The target was a Knr4/Smi1-like domain-containing protein from Eubacteriales, possibly a single domain of it. Its site combined helices, strands and loops, and the starting design was a three-helix minibinder of 75 residues.

Target sequence: MFEFLKMKGFSVKDSDVEQAQNELKVVFPEQLKLFWKEIGFGNLSIEPGDVASNWDKFFSPEEVLQLHRREGEFAQYARYLSEGGIEEREAEGDLVFFQINHATYLTISPKENGRIYYYDLPIAESLEEFFRKDLKKYHYFYDLYAEEKKDILNQIKRLKGMDLG

Starting binder sequence: SERLKYMRILRELAYSGMSAESLVLLYAVVVERYRREFGPDPDVTRRFENVIRDVLRDHHGKSEAEIDRLFALVR

A model of the two together, with the target as the first chain:
Amino acid sequence: MFEFLKMKGFSVKDSDVEQAQNELKVVFPEQLKLFWKEIGFGNLSIEPGDVASNWDKFFSPEEVLQLHRREGEFAQYARYLSEGGIEEREAEGDLVFFQINHATYLTISPKENGRIYYYDLPIAESLEEFFRKDLKKYHYFYDLYAEEKKDILNQIKRLKGMDLG
Amino acid sequence: SERLKYMRILRELAYSGMSAESLVLLYAVVVERYRREFGPDPDVTRRFENVIRDVLRDHHGKSEAEIDRLFALVR
């Protein structure tokens, strides 16, 4: 299914998936389990040498569990998860599975057959769709506030050049 | 939620390769826009500052003293 990505991560044992499902009391979406089997986990790079993609991380089953429980090294991330509205998606049964940059996270919905969310915004109906769209346009889901972001960037330019005005 | 709008905008722009000067200006602009739309909120302002501090520290290698000096430009 994910051969089009042409990447490999660290291997995932079937026992790690089973253990995380038992402890979370969920059945993982089928494409999430398939991704762990075919690709694995870790820092994803879609383009060799792309510095921005070096921050993107696909979590292991154990890391999904630790994030859900706010345990271990992920206890310090509770602030970022709360600020991102992740708790609202977690209340619907979503699981944090993917990190964008230092402090932004995506969720996958078991209830909605693996639908992917960016904050409260549905961005793909499946993990396959997500990666196919992200390959075409890196972080395609950033478009929601594109006009206001342009206005903000223009305002910053004007402030830097305030001697002209 | 509409209150998450400015946190999304801030993070999307802050991790896009902006200069250190532009990052503190981004903070100032976003804080003012939030204030105009939703009213003043010291906790939200602190969260916005923390995002910019994290980027300056982790991507620009700035010390806390250098970061403080940069924020002084917009306060």
């Amino acid at each position: 299914m994910f051969e089009f990505l042409k990447m490999k991560g660290f291997s995932v044992k079937d026992s790690d998936v089973e253990q995380a499902q038992n402890e979370l009391k969920v059945v993982f979406p089928e494409q999430l389990k398939l991704f762990w089997k075919e690709i694995g986990f870790g820092n994803l790079s879609i383009e060799p040498g792309d510095v921005a993609s070096n921050w993107d991380k696909f979590f292991s089953p154990e890391e999904v569990l630790q994030l859900h429980r706010r345990e271990g090294e992920f206890a310090q991330y509770a602030r970022y998860l709360s600020e991102g509205g992740i708790e609202e998606r977690e209340a619907e049964g979503d699981l944090v599975f993917f990190q964008i940059n230092h402090a932004t996270y995506l969720t996958i919905s078991p209830k909605e057959n693996g639908r992917i969310y960016y904050y409260d915004l549905p961005i793909a109906e499946s993990l396959e769709e997500f990666f196919r769209k992200d390959l075409k346009k890196y972080h395609y889901f950033y478009d929601l506030y594109a006009e206001e972001k342009k206005d903000i960037l223009n305002q910053i330019k004007r402030l830097k050049g305030m001697d002209l005005g | 939620s509409e209150r998450l709008k400015y946190m999304r905008i801030l993070r999307e722009l802050a991790y896009s390769g902006m200069s250190a000067e532009s990052l503190v200006l981004l903070y100032a602009v976003v804080v003012e826009r939030y204030r105009r739309e939703f009213g003043p909120d010291p906790d939200v302002t602190r969260r916005f500052e923390n995002v910019i501090r994290d980027v300056l520290r982790d991507h620009h290698g700035k010390s806390e003293a250098e970061i403080d000096r940069l924020f002084a430009l917009v306060r």

Binder helix 1 lay across target Tyr119, Asp120, Tyr145 and Lys149, helix 2 followed the target helix from Glu148 to Lys160, and helix 3 reached target Arg79 and Tyr80. All structures and binding changes were computed, and none was measured in the laboratory. Each mutant was built on the running best, initially the starting design, and every replacement was in the binder.

In R8H+S22L+V29H, Arg8 had formed a salt bridge with target Asp120, Ser22 had hydrogen-bonded to target Lys160, and Val29 had packed against target Ile152 and Gln155. Carrying these replacements, the binder was predicted to be severely impaired in binding. No reliable complex was modelled, so the cause could not be traced, although His8 and Leu22 were poorly suited to retaining the polar links.

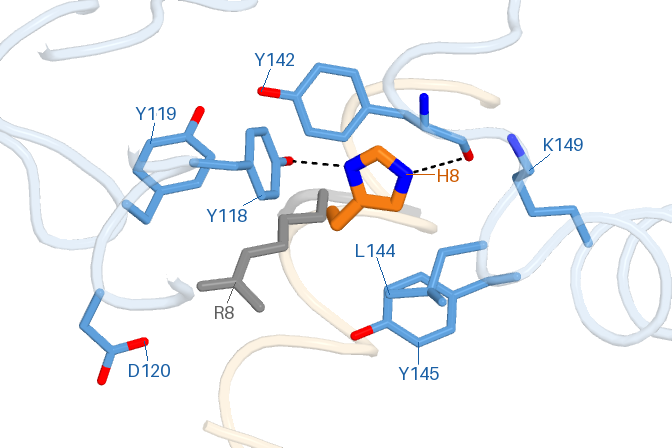
R8H is shown near target Tyr119, Asp120 and Tyr145, with the old side chain gray, the new one orange and target residues blue. Here and below, any dashes link polar atoms that lie close in one sampled model; a bond that most other predictions lack is treated as absent in the text.

Y15N+D54V replaced Tyr15, which rested on target Asn101 and His102, and Asp54, which bonded to target Arg79 and Tyr80. Taken as a pair, the replacements appeared to disfavor predicted binding. Asn15 kept only the Asn101 contact, and Val54 merely packed on Tyr80. The lost salt bridge to Arg79 may have contributed.

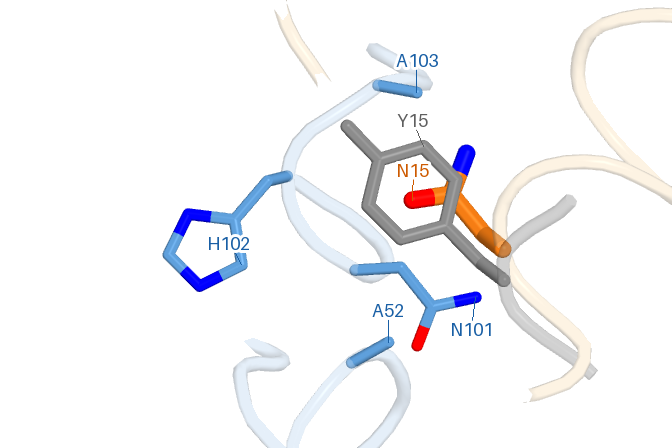
Y15N is shown beside target Asn101, His102 and Ala103.

L13Q+S22T+R33H altered Leu13, which lay against target Lys149, Ile152 and Leu153, along with Ser22 at target Lys160 and Arg33, which bonded to target Glu148 and Gln155. Introduced into the running best, it produced a large computed loss in binding. Thr22 preserved its hydrogen bond, but Gln13 left Ile152 and His33 formed neither of the arginine's bonds, making those positions the likelier causes.

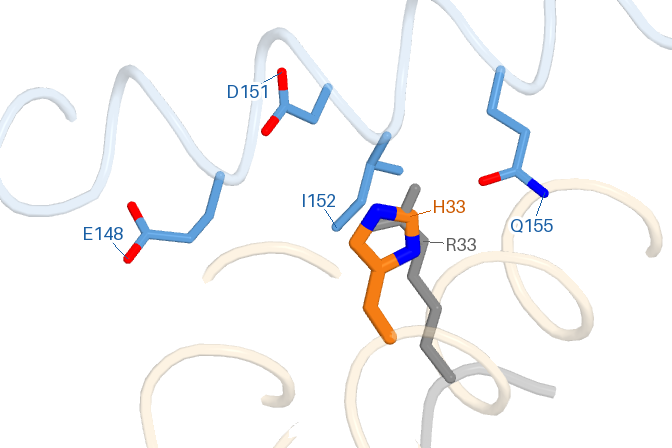
R33H is shown with target Glu148, Asp151, Ile152 and Gln155.

In L4K+R11I+H59F, Leu4 had touched target Gly85, Arg11 had bonded to target Glu83 and the Ala103 backbone, and His59 had contacted target Trp55. This variant was expected to bind more strongly and became the running best. Lys4 formed a salt bridge with target Glu88, Ile11 packed on target Tyr80 and Ala103, and Phe59 met target His102. Binder Arg8 also gained hydrogen bonds to target Tyr145 and the Gly84 backbone. Nonpolar packing may have outweighed the lost bonds, but no replacement was tested alone.

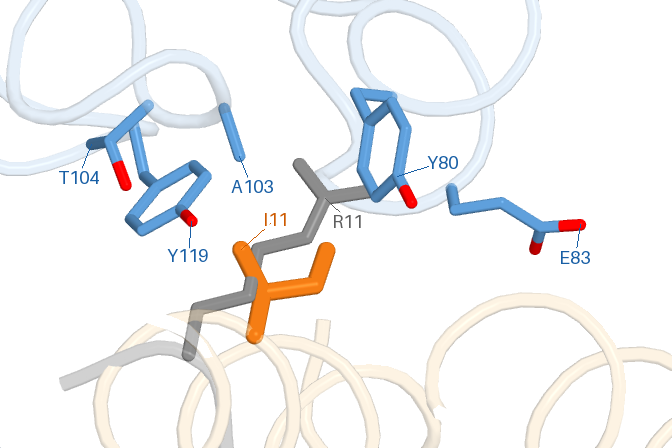
R11I is shown among target Tyr80, Glu83, Ala103 and Tyr119.

Y6R+R8F+L26W changed Tyr6, hydrogen-bonded to target Glu148, together with Arg8 at target Asp120 and Leu26 at target Ile156. With these replacements, modelled binding was greatly impaired, and the binder found no dependable placement. Phenylalanine could not have supplied the charge or hydrogen bonds of Arg8, which offered one explanation.

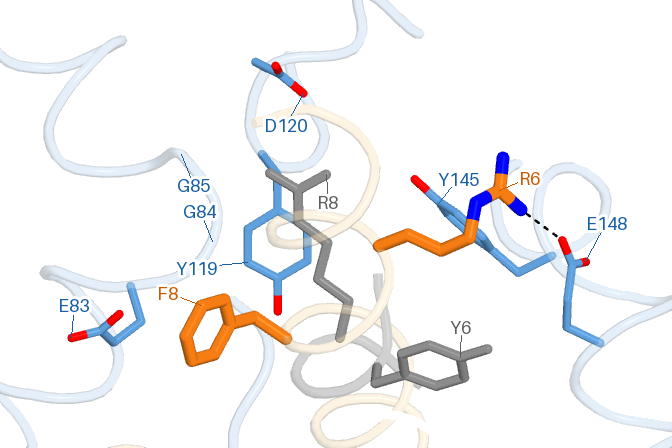
R8F and Y6R are shown near target Asp120, Tyr145 and Glu148.

I11E+V51L replaced Ile11, on target Tyr80 and Ala103, and Val51, also on Tyr80. Together, they appeared to disfavor computed binding strongly. Leu51 retained its contact. Glu11 hydrogen-bonded to target Thr104 and Tyr119 but left Tyr80, and binder Arg8 lost its bonds to target Gly84 and Tyr145. A carboxylate was probably costly to bury here, close to target Glu83.

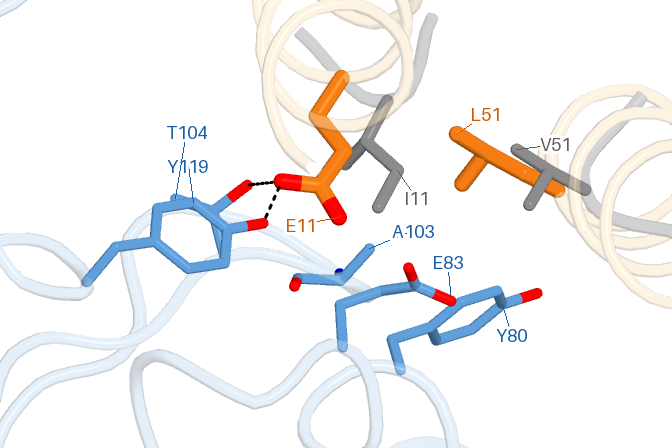
I11E and V51L are shown with target Tyr80, Glu83, Ala103 and Thr104.

R8W+Y15K+R33P removed Arg8 from target Asp120, Tyr15 from target Tyr80, His102 and Ala103, and Arg33 from target Glu148 and Asp151. In the running best, it produced a large predicted loss in binding, with no credible complex. Besides the removal of salt bridges, proline probably disturbed binder helix 2.

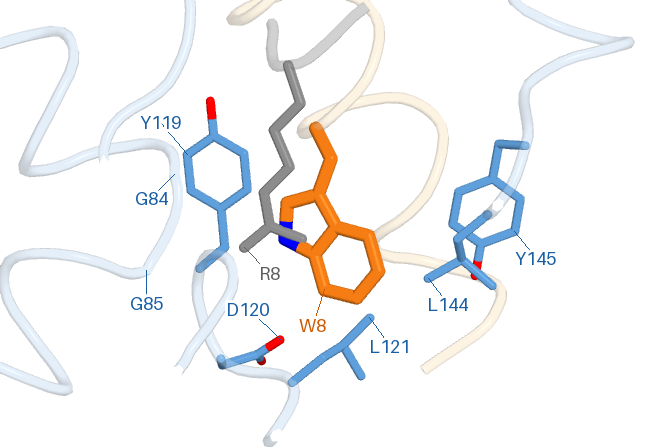
R8W is shown near target Gly84, Tyr119, Asp120 and Tyr145.

In V24I+L25M+V29A, Val24 had made no stable target contact, Leu25 had covered target Ile156, Leu159 and Lys160, and Val29 had touched target Ile152 and Gln155. The variant was predicted to show stronger binding and was carried forward. Ile24 stayed off the interface, Met25 kept the same partners, and Ala29 retained only Gln155, while binder Tyr6 shifted from target Glu148 to Ile152. The smaller alanine may have let the helices settle together, though the contacts did not establish this.

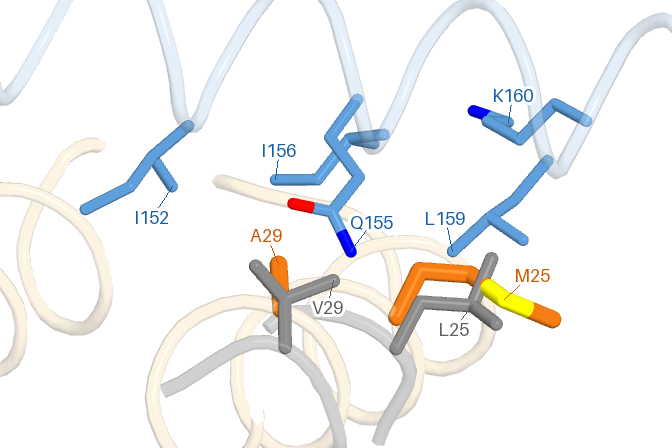
L25M and V29A are shown against target Ile152, Gln155, Ile156, Leu159 and Lys160.

I9V+M25Y changed Ile9, which sat among target Tyr145, Glu148, Lys149 and Ile152, and Met25, on target Ile156, Leu159 and Lys160. Carrying both, the binder was improved in predicted binding and became the running best. Val9 gave up only Glu148, which binder Tyr6 regained, and Tyr25 kept the methionine's partners. The ring may have covered this nonpolar patch more fully, but the contacts changed too little to explain the gain.

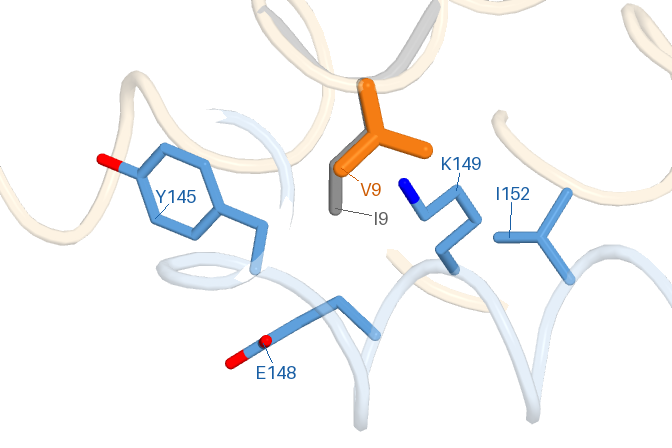
I9V is shown among target Tyr145, Glu148, Lys149 and Ile152.

R8Y+Y25D+D54Y replaced Arg8 at target Asp120, Tyr25 on the patch around target Ile156, and Asp54 at target Arg79. As a set, these appeared highly unfavorable to modelled binding. Tyr8 hydrogen-bonded to Asp120 and Tyr54 packed on Arg79, but both salt bridges were gone, and Asp25 touched only Ile156. Lost charge pairing and a carboxylate on a nonpolar surface were both plausible causes.

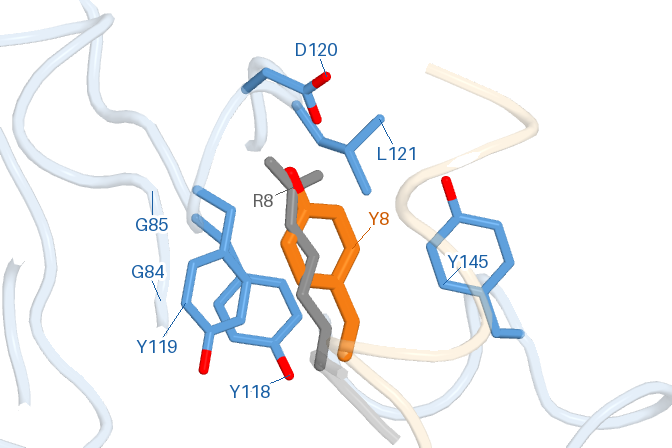
R8Y is shown with target Tyr119, Asp120 and Tyr145.

In I11R+E12Q+A29V, Ile11 had rested on target Ala103, Glu12 had formed a salt bridge with target Lys149, and Ala29 had touched target Gln155. Introducing the set produced a large loss in computed binding. Arg11 regained its salt bridge to target Glu83, Val29 again reached target Ile152, and Gln12 hydrogen-bonded to target Tyr118 and Lys149. These added contacts did not explain the result, which may have reflected the neutralized Glu12 or the reversal of earlier replacements.

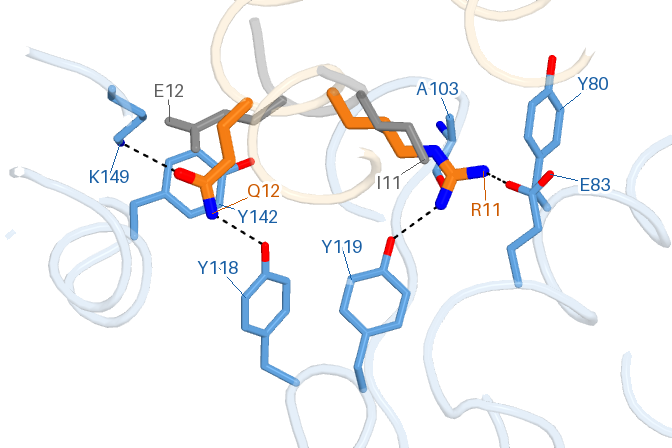
I11R and E12Q are shown near target Glu83, Ala103, Tyr118 and Lys149.

K4Y+M7I+R8Y altered Lys4 and Met7, both in contact with target Glu83, and Arg8 at target Asp120. This variant was expected to bind much more weakly than the running best. Tyr4 hydrogen-bonded to target Glu88, Ile7 only grazed Glu83, and Tyr8 bonded to Asp120 without a charge. Removing positive charge beside these acidic residues was probably unfavorable.

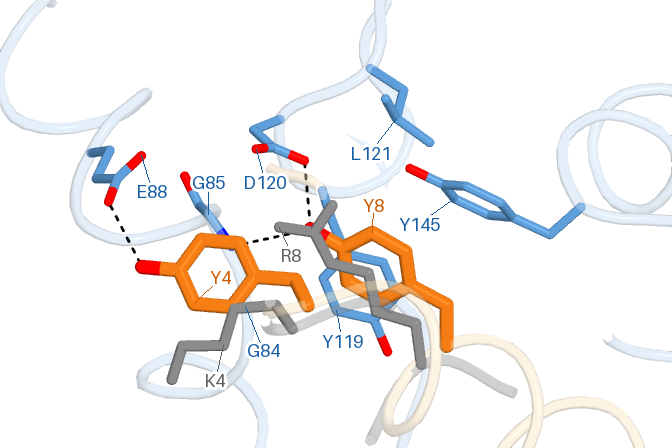
R8Y and K4Y are shown near target Gly84, Glu88, Asp120 and Tyr145.

E12Q+Y15A+F59R replaced Glu12 at target Lys149, Tyr15 between target Tyr80 and the Asn101–Ala103 segment, and Phe59 on target His102. Carrying them, the binder was impaired in predicted binding. Gln12 again substituted hydrogen bonds for the salt bridge, Ala15 scarcely reached the target, and Arg59 bonded to the His102 backbone. The lost charge pair and reduced packing could each have contributed.

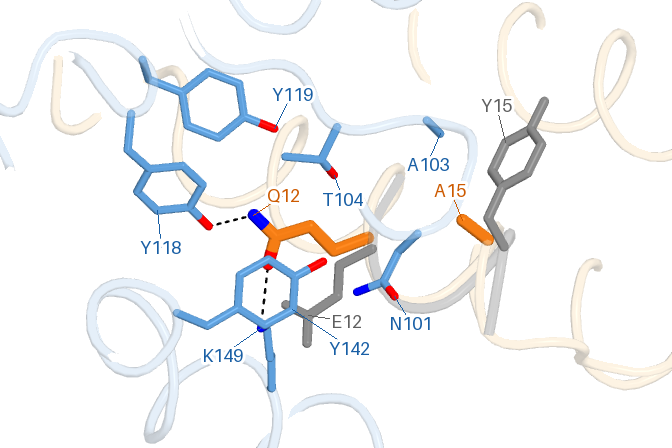
E12Q and Y15A are shown with target Asn101, Ala103, Tyr118 and Lys149.

In R8I+L26F+F59L, Arg8 had bonded to target Gly84, Asp120 and Tyr145, Leu26 had packed on target Ile156, and Phe59 on target His102. The combination appeared to disfavor computed binding strongly. Ile8 still packed on target Tyr119 and Tyr145 but made no polar bonds, Phe26 added target Ile152, and Leu59 had no lasting contact. Packing alone seemed insufficient at position 8.

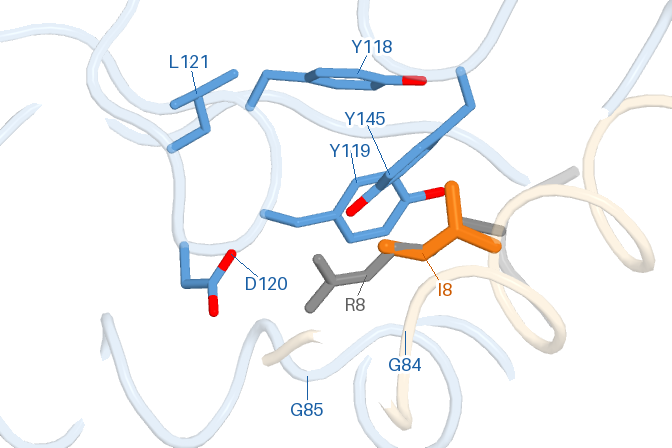
R8I is shown with target Tyr119, Asp120 and Tyr145.

R8K+S22R+L26Y changed Arg8 at target Asp120, Ser22 at target Lys160 and Leu26 at target Ile156. Placed in the running best, it produced a large predicted loss in binding, and no trustworthy arrangement emerged. Lysine kept the charge at position 8 but lacked arginine's branched hydrogen-bonding group, and Arg22 may have been repelled by Lys160.

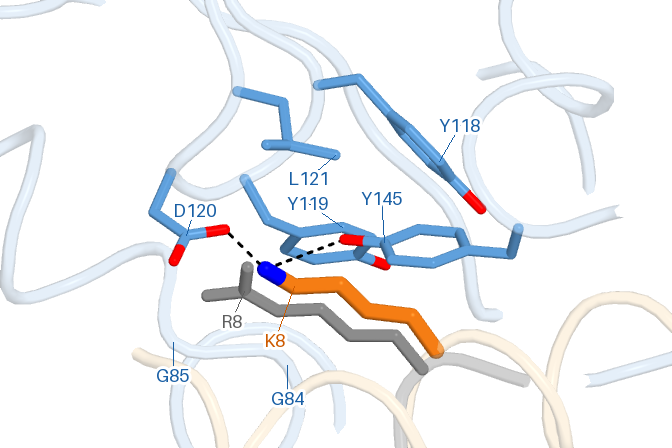
R8K is shown near target Gly84, Asp120 and Tyr145.

Y15N+S22D+Y25L replaced Tyr15 at target Tyr80 and Asn101–Ala103, Ser22 at target Lys160, and Tyr25 at target Ile156, Leu159 and Lys160. The variant was expected to bind on par with the running best and was not adopted. Asn15 hydrogen-bonded to target His102, Asp22 formed a salt bridge with Lys160, and Leu25 kept the tyrosine's partners. Neither tyrosine therefore seemed indispensable, although the new salt bridge may have masked a cost.

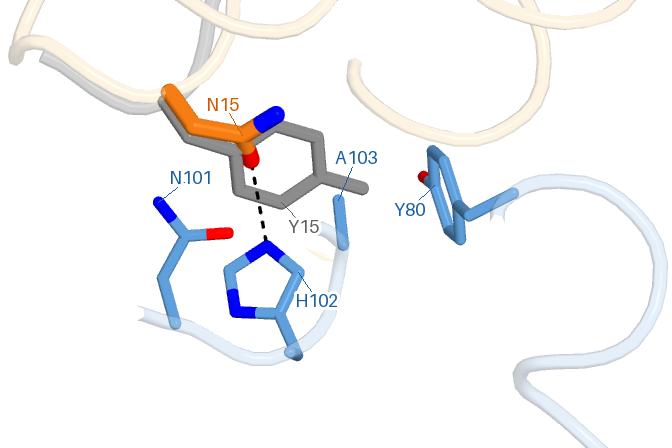
Y15N is shown with target Tyr80, Asn101, His102 and Ala103.

In L13Y+N50Y, Leu13 had packed on target Lys149 and Asn50 had only brushed target Arg79. With both tyrosines, the binder was greatly impaired in modelled binding. Tyr13 additionally reached target Ile152 and Leu153, and Tyr50 packed on Arg79. The contacts did not account for the loss, though the larger rings may have caused crowding.

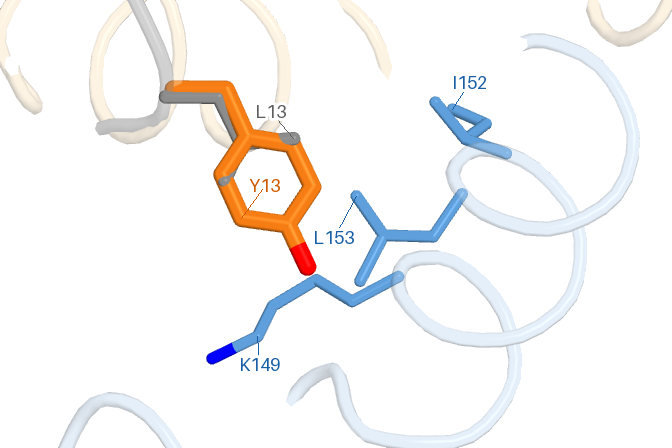
L13Y is shown against target Lys149, Ile152 and Leu153.

K5M+R8G+R33K altered Lys5 and Arg8, salt-bridged to target Glu148 and Asp120 respectively, and Arg33, which lay on target Asp151. Taken together, these appeared very unfavorable to predicted binding. Met5 kept its packing without the charge, Gly8 made almost no contact, and Lys33 approached the like charge of target Arg158. The lost salt bridges were a likely cause, and glycine may also have loosened binder helix 1.

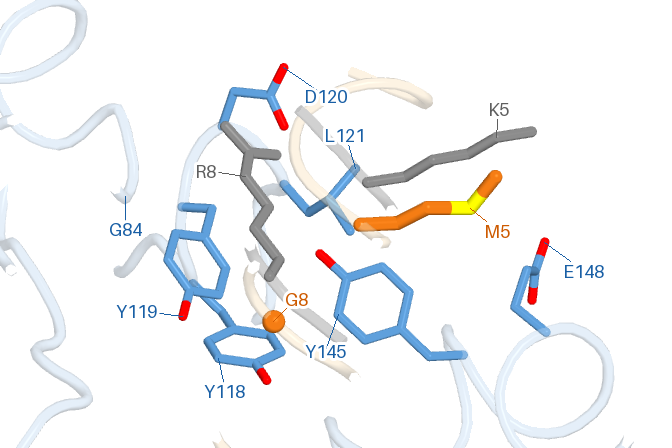
R8G and K5M are shown near target Tyr119, Asp120, Tyr145 and Glu148.

Y15E+A28S replaced Tyr15, which hydrogen-bonded to target Tyr80 and packed on Asn101–Ala103, and Ala28, at the edge of target Leu159. Introduced into the running best, the pair produced a large computed loss in binding. Ser28 remained peripheral, while Glu15 stayed on Asn101–Ala103 but left Tyr80, and binder Asp54 lost its own bond to Tyr80. Since asparagine had been tolerated in one mutant, partial burial of a charge was a plausible cause.

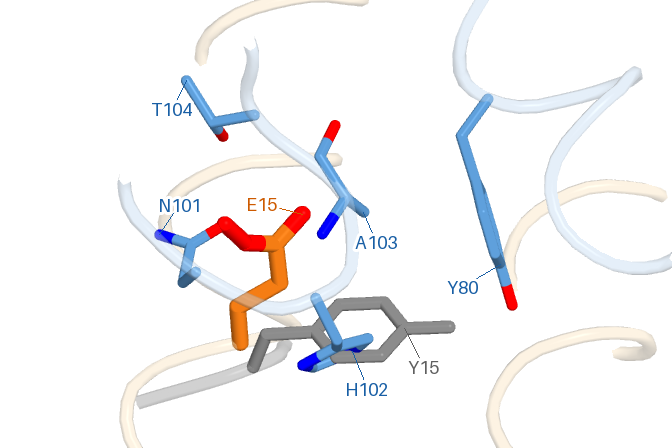
Y15E is shown with target Tyr80, Asn101, His102 and Ala103.

The best design overall was the one produced by I9V+M25Y, which differed from the start by L4K+I9V+R11I+V24I+L25Y+V29A+H59F. It was predicted to bind far better than the starting design, and its interface was modelled with confidence.

Final binder sequence: SERKKYMRVLIELAYSGMSAESLIYLYAAVVERYRREFGPDPDVTRRFENVIRDVLRDFHGKSEAEIDRLFALVR

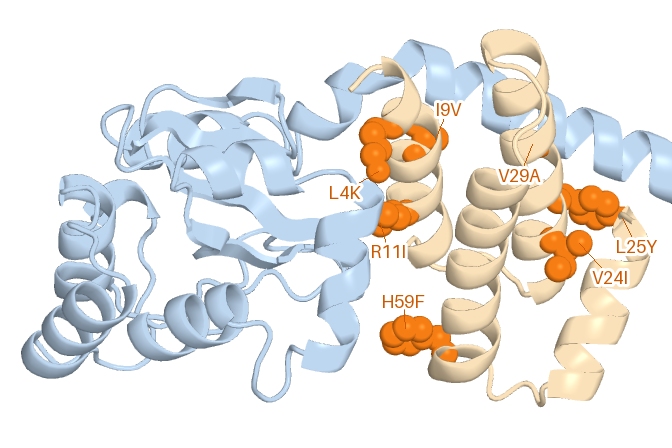
The final complex is shown with the target pale blue, the binder pale orange and the side chains that differ from the start as orange spheres.

The predictions favored a binder that combined charge pairing with compact nonpolar packing, although grouped replacements left each position's share uncertain. The most consistent preference was arginine at binder position 8, paired with target Asp120 and hydrogen-bonded to target Gly84 and Tyr145. Every mutant lacking it showed a large predicted loss, even the one with lysine. The favored designs also kept binder Lys5, Glu12 and Asp54 opposite target Glu148, Lys149 and Arg79, respectively, with lysine at position 4 and arginine at 33 near acidic target residues.

For packing, the predictions favored aliphatic side chains at binder positions 9, 11 and 13, facing target Tyr145, Ala103 and Lys149. They also favored a sizeable nonpolar or aromatic residue at 25 over target Ile156 and Leu159, alanine at 29, and phenylalanine at 59 against target His102. Position 15 suited tyrosine, with asparagine tolerated in one combination, and position 22 suited serine or aspartate facing target Lys160. Charges at 11, 15 or 25, aromatic rings at 13, 26 or 50, and proline or glycine within the helices accompanied predicted losses and were best avoided.